Researcher: The target is a DUF424 family protein from a Desulfurococcaceae archaeon: MTSGRKIYVKIYNVEGEVLVAACDVELIGATLIDSTRRVKFYVDPLFFKGELRNPEELVEVLKKASGANLVGKNTVEIALSAGFIHEEAILLVDNVPIAFFTRA

The starting nanobody, numbered sequentially like the target, is: QVQLVESGGGLVQPGRSLRLSCAASGYTFSYFEMAWYRQAPGKQRELVASIYFIGITNYADSVKGRFTISRDNGKNTVYLQMNSLKPEDTAVYYCNVSYGRYWGQGTQVTVSS

Predicted complex (target, then binder):
Amino acid sequence: MTSGRKIYVKIYNVEGEVLVAACDVELIGATLIDSTRRVKFYVDPLFFKGELRNPEELVEVLKKASGANLVGKNTVEIALSAGFIHEEAILLVDNVPIAFFTRA
Amino acid sequence: QVQLVESGGGLVQPGRSLRLSCAASGYTFSYFEMAWYRQAPGKQRELVASIYFIGITNYADSVKGRFTISRDNGKNTVYLQMNSLKPEDTAVYYCNVSYGRYWGQGTQVTVSS
């Protein structure tokens, strides 16, 4: 149900930078563990729980972003399909896709 | 205003340790890749270590196993733990954030007998 998918999107404006935190709604408050890299990543609601957005709205936000942190299968797939990230830049943590991008 | 303040540098003997700190103000830095660079006299500035928002780290080959980058989001601070220091590590160490946009003033590390 692509039109019914919702993503948390939080926008940070820092001195002309537009930075985005986006994650799948079900991942808020989860702790993701990568024992190979010894990473323990908390999907902090204070950081990621922004406004609910559909896929099309997420794409529009990302077009304006100077950088973005993307957590979750739906969030990462949307960004990948829209061309913001490359497949080789996707990291799996606890079987959850994670990606980020920046623009100079 | 984004400001970065490095501290923790100094003069130490080979084999000793130092811990560098970089305190950031002006925004929540945990969204940014944070890095330490260094520049020795007569050399170009080089990447030493970086840390991404999920805590994954990257290190220059010359420091792997000896240096550890870490961060404390609650204190808006990134650290560089430097163990087993060598004379080759002598340099000005710079904190860098926000995808290369913001630099600290640097802190001198000198490793000498």

Modeller: All structures and binding changes here are computed predictions, not measurements.

Researcher: How do the binder mutations Y27->F, Y52->F and Y99->F alter the interaction?

Modeller: It is predicted to weaken, so the start remains the running best. These tyrosines rest against target V14, F100 and T102, respectively. Only hydroxyls are removed, but the variant has no reliable placement to explain the loss.

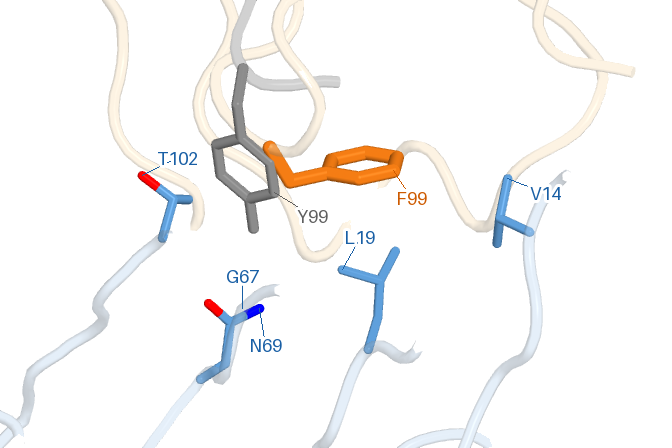
Y99->F near target L19, N69 and T102, with the old side chain gray, the new orange and target residues blue. The close-ups each come from a single predicted structure, whose polar contacts are dashed; the discussion ignores those that don't recur across predictions.

Researcher: Gain, loss or no change from T28->P, S30->M and Y31->F?

Modeller: Essentially no predicted change, so none is kept. Proline trades target F47 for Y12 and V14, methionine reaches F47, and phenylalanine spreads across target Y12, L19, V20 and A21. More contact does not ensure improvement.

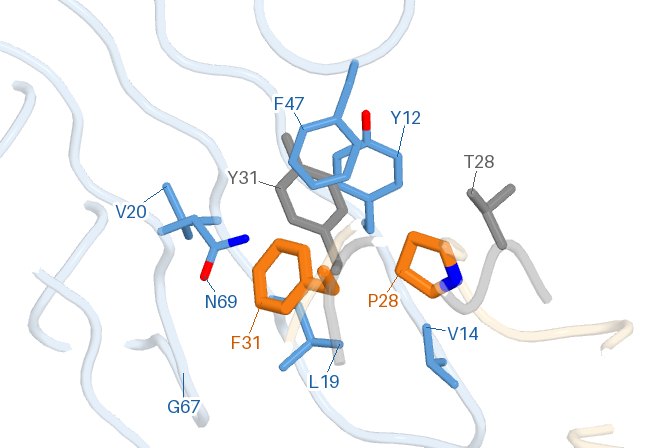
Y31->F and T28->P beside target Y12, V14, L19 and F47.

Researcher: What is expected from S30->D, F32->N and I54->F?

Modeller: Probably much weaker binding, with no dependable pose. Binder F32 originally touches target L19, and binder I54 meets target F41 and I98. Added polarity or bulk may suit these hydrophobic spots poorly.

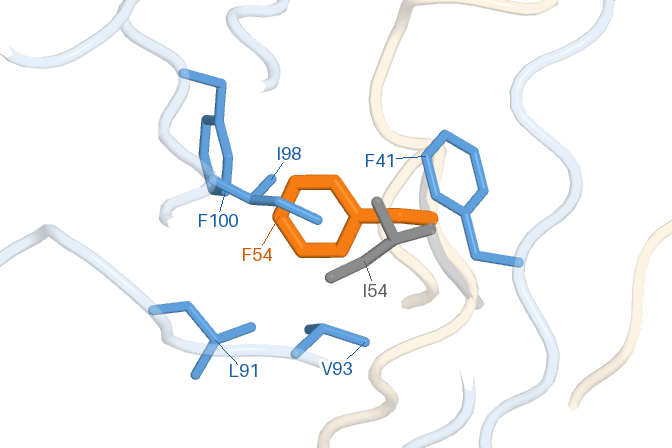
I54->F laid onto the earlier pose, near target F41, L91 and I98.

Researcher: How do S30->M, Y31->R and Y52->T affect the interaction?

Modeller: It is predicted to strengthen, making this the running best. Arginine keeps the contact with target F47 and adds a salt bridge to D44, a plausible contributor. Threonine largely gives up target F100, and methionine has no steady partner.

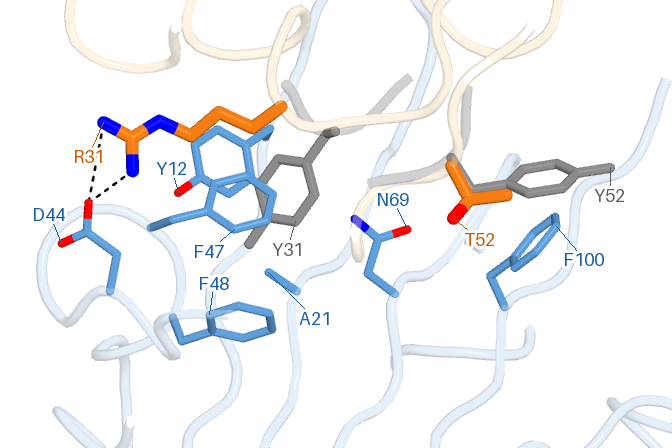
Y31->R and Y52->T with target D44, F47 and F100.

Researcher: Gain or loss from I54->T, S98->A and R101->D?

Modeller: A large predicted loss, with no trustworthy pose. Aspartate replaces a salt bridge to target E17 with likely repulsion, and threonine offers target F41 and I98 less hydrophobic surface. The original serine only grazes target L19.

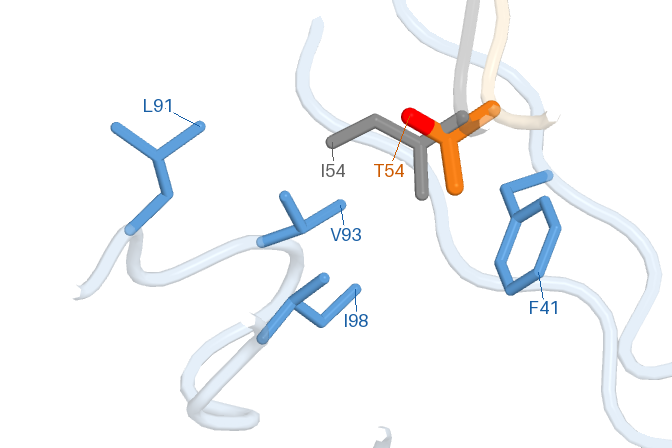
I54->T laid onto the earlier pose, beside target F41 and I98.

Researcher: What should R31->I, I56->P and S98->A do?

Modeller: Probably weaken binding greatly. Placement is uncertain, but isoleucine cannot keep the salt bridge to target D44, and proline may distort the binder beside target V39.

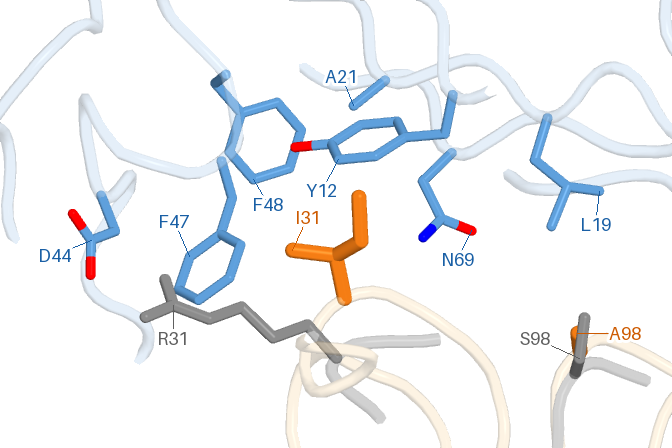
R31->I and S98->A near target L19, D44 and F47.

Researcher: How does the interaction respond to T28->P, S98->F and Y99->F?

Modeller: It improves in the prediction, and all three carry forward. Binder P28 and F98 turn glancing contacts into packing against target Y12 and L19, respectively. That may outweigh binder position 99 losing its hydrogen bond to target N69 while staying against F100 and T102.

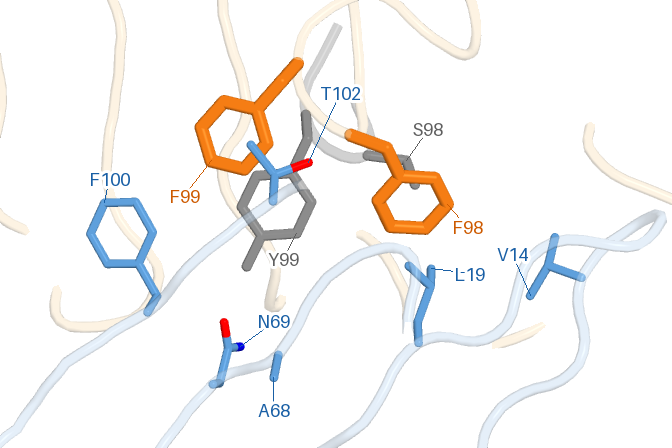
Y99->F and S98->F beside target L19, N69, F100 and T102.

Researcher: Gain, loss or no change from R31->F, M34->R and I56->W?

Modeller: A large predicted gain, giving a new running best. Phenylalanine exchanges the salt bridge for broad packing across target Y12, L19, V20, A21 and F47. Tryptophan leaves target V39, keeps R37, reaches L91 and hydrogen-bonds to D34. Either ring could contribute, though this round isolates neither. Binder R34 makes no steady target contact.

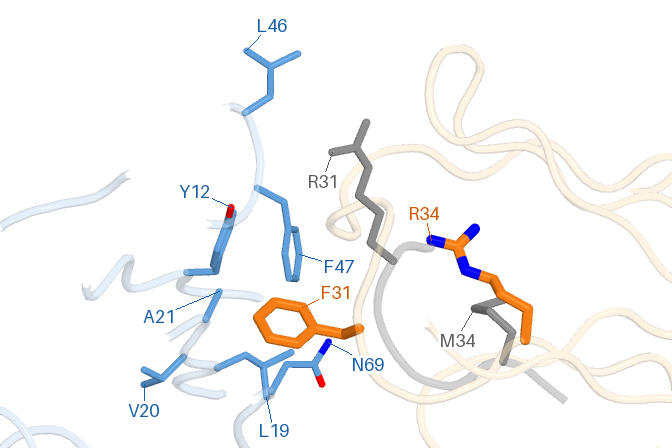
R31->F and M34->R, with target Y12, L19, A21 and F47.

Researcher: What is the expected outcome of F32->E, G55->E and F99->W?

Modeller: Probably far weaker binding. Binder F32 lies against target L19, G67, A68, F100 and T102, whereas glutamate only skims this uncharged patch, a likely cost. Binder E55 hardly reaches target K40, and tryptophan keeps its predecessor's partners.

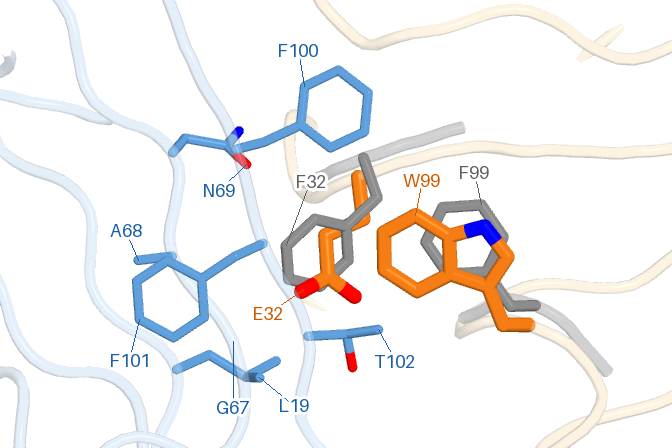
F32->E and F99->W near target L19, F100 and T102.

Researcher: How do F32->Q, G55->F and W56->N alter the interaction?

Modeller: It is predicted to diminish. Glutamine hydrogen-bonds to target T102 and the backbone of A68 and F101, phenylalanine meets target V39, and asparagine bonds to target R37. These apparently cannot replace the packing of the two lost rings.

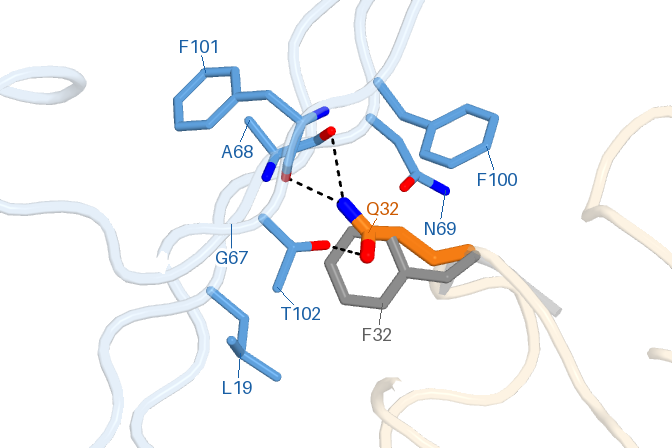
F32->Q among target A68, N69, F101 and T102.

Researcher: Gain or loss from M30->S, F31->G and F32->W?

Modeller: A large predicted loss. Serine gives up the packing methionine now makes with target F41, F47 and F48. Tryptophan occupies much of the site that glycine vacates but leaves target F100 and T102, suggesting one large ring cannot replace two.

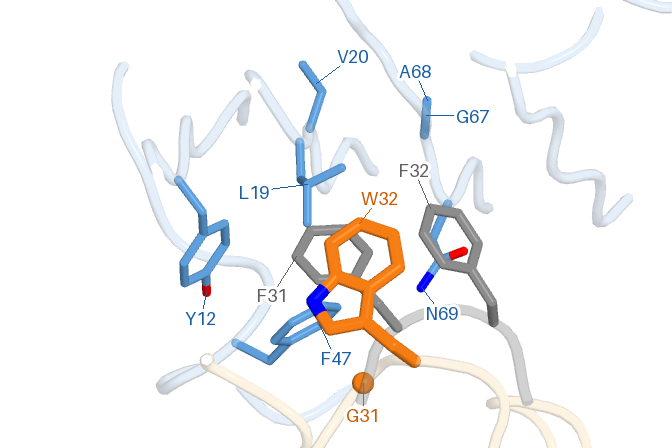
F32->W and F31->G beside target Y12, L19 and F47.

Researcher: What is expected of F31->Y, I54->F and R101->F?

Modeller: Probably much poorer binding, without a reliable pose. The salt bridge to target E17 becomes impossible. The added hydroxyl near target L19 and the ring near target F41 might also fit badly.

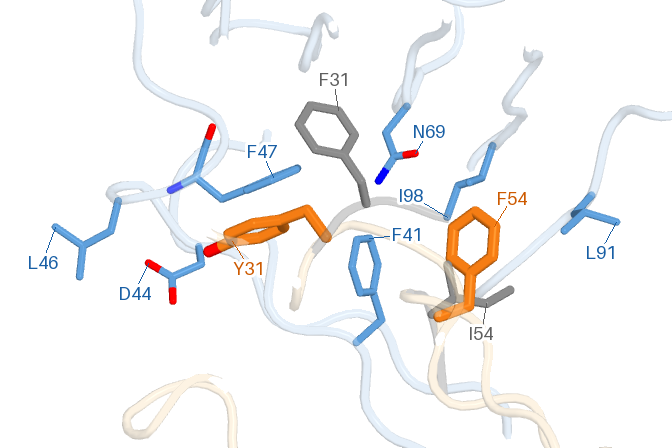
F31->Y and I54->F laid onto the earlier pose, with target F41, F47 and I98.

Researcher: How do Y27->H, F29->I and F53->L change the interaction?

Modeller: It weakens sharply in the prediction. Histidine meets target V14, but isoleucine loses the ring's contacts with target D44, L46 and F47. Leucine keeps target F41 and F100 while trading I98 for F47. Reduced aromatic packing may be responsible.

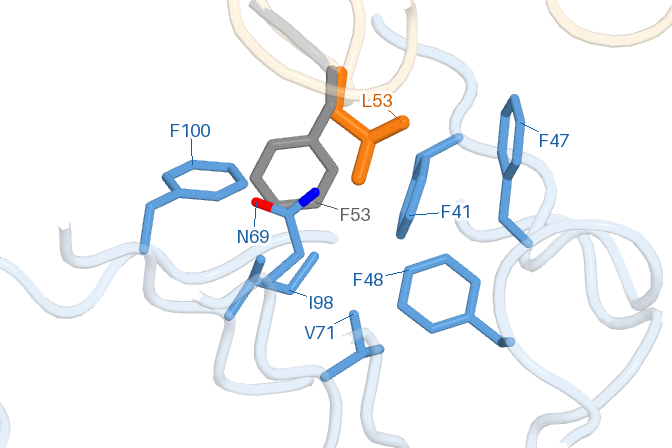
F53->L among target F41, F47, I98 and F100.

Researcher: Gain, loss or no change from P28->M, I54->D and F99->M?

Modeller: A large predicted loss, and the binder shifts. Aspartate abandons target F41 and I98 for a salt bridge with R37, while binder M99 loses target F100. Wider contacts from binder M28 apparently do not compensate.

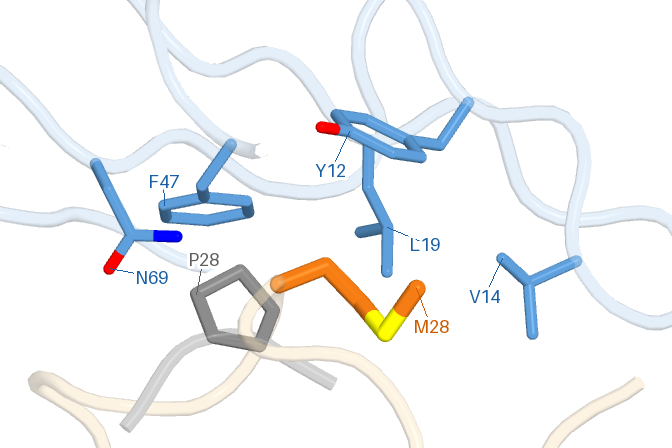
P28->M near target Y12, V14 and F47, with the old binder laid onto the new pose.

Researcher: What should follow from P28->A, F29->I and F53->R?

Modeller: Probably much weaker binding, with placement unresolved. Arginine would bring charge among target F41, I98 and F100, while the smaller replacements may reduce packing against target Y12 and L46.

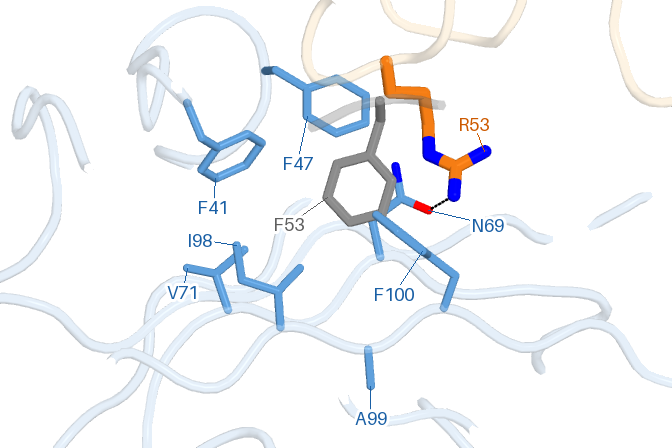
F53->R near target F41, I98 and F100.

Researcher: What do F32->M, F53->S and I54->F do to the interaction?

Modeller: They are predicted to weaken it greatly. Binder F54 takes over the contacts of binder F53, and serine hydrogen-bonds to target N69. Methionine retains only target G67, so lost packing at binder position 32 may matter.

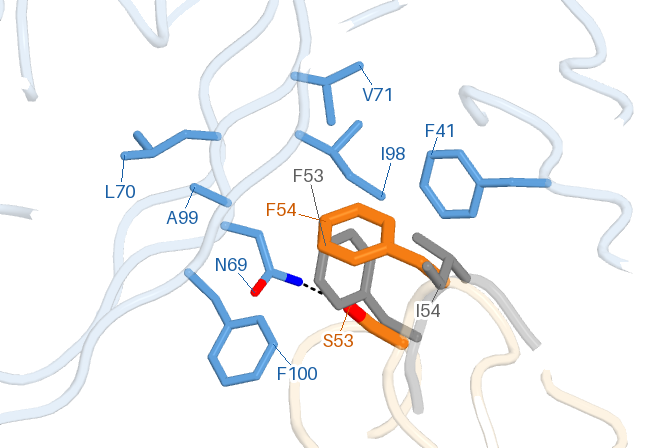
I54->F and F53->S beside target F41, N69, I98 and F100.

Researcher: Gain or loss from M30->R, F31->R and F98->S?

Modeller: A large predicted loss, with no dependable pose. Hydrophobic side chains facing target F47 and L19 become charged or polar. Binder R31 appears in earlier improvements, so the combination may be what matters.

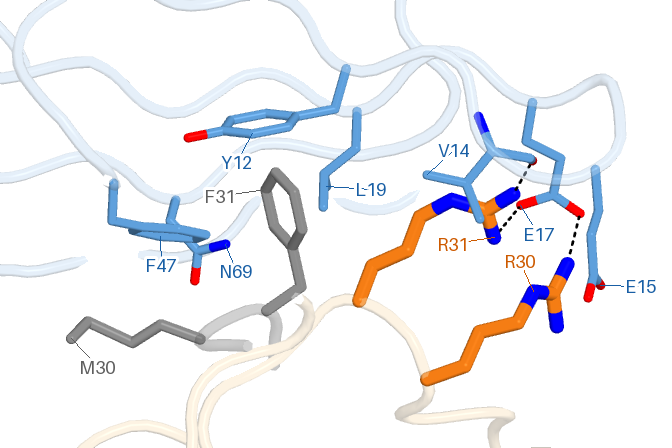
F31->R and M30->R near target Y12, L19 and F47.

Researcher: Which design is best overall?

Modeller: The one from round eight, predicted to bind far better than the start. Relative to it, the mutations are T28->P, S30->M, Y31->F, M34->R, Y52->T, I56->W, S98->F and Y99->F.

Its sequence is: QVQLVESGGGLVQPGRSLRLSCAASGYPFMFFERAWYRQAPGKQRELVASITFIGWTNYADSVKGRFTISRDNGKNTVYLQMNSLKPEDTAVYYCNVFFGRYWGQGTQVTVSS

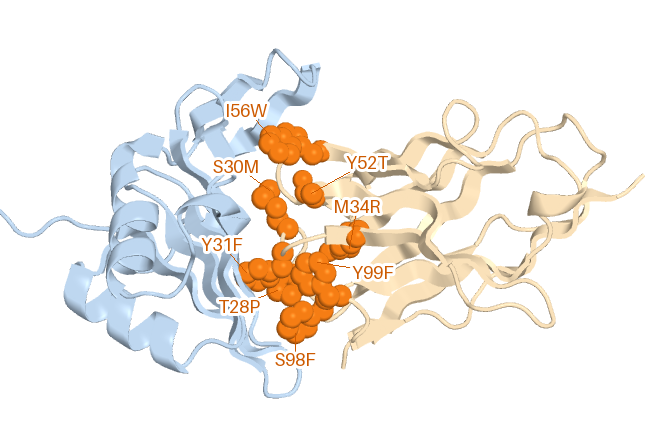
The final complex, target pale blue and binder pale orange, with side chains that differ from the start as orange spheres.

Researcher: What does this target want from a binder?

Modeller: The predictions favor broad hydrophobic packing. In CDR1, that means F29 against target L46 and F47, M30 against target F41 and F48, and rings at binder positions 31 and 32 around target L19, with backbone hydrogen bonds to target N69. In CDR2, they favor aromatic F53 and aliphatic I54 against target F41 and I98, plus binder W56, which both packs and hydrogen-bonds to target D34. In CDR3, they favor F98 and F99 covering target L19, F100 and T102, and a positive residue at 101 opposite target E17.

They disfavor polar replacements at binder positions 32, 53 and 54, shrinking the CDR1 rings, and removing the salt bridge to target E17. Because the mutations come in groups, each single-position preference remains an inference.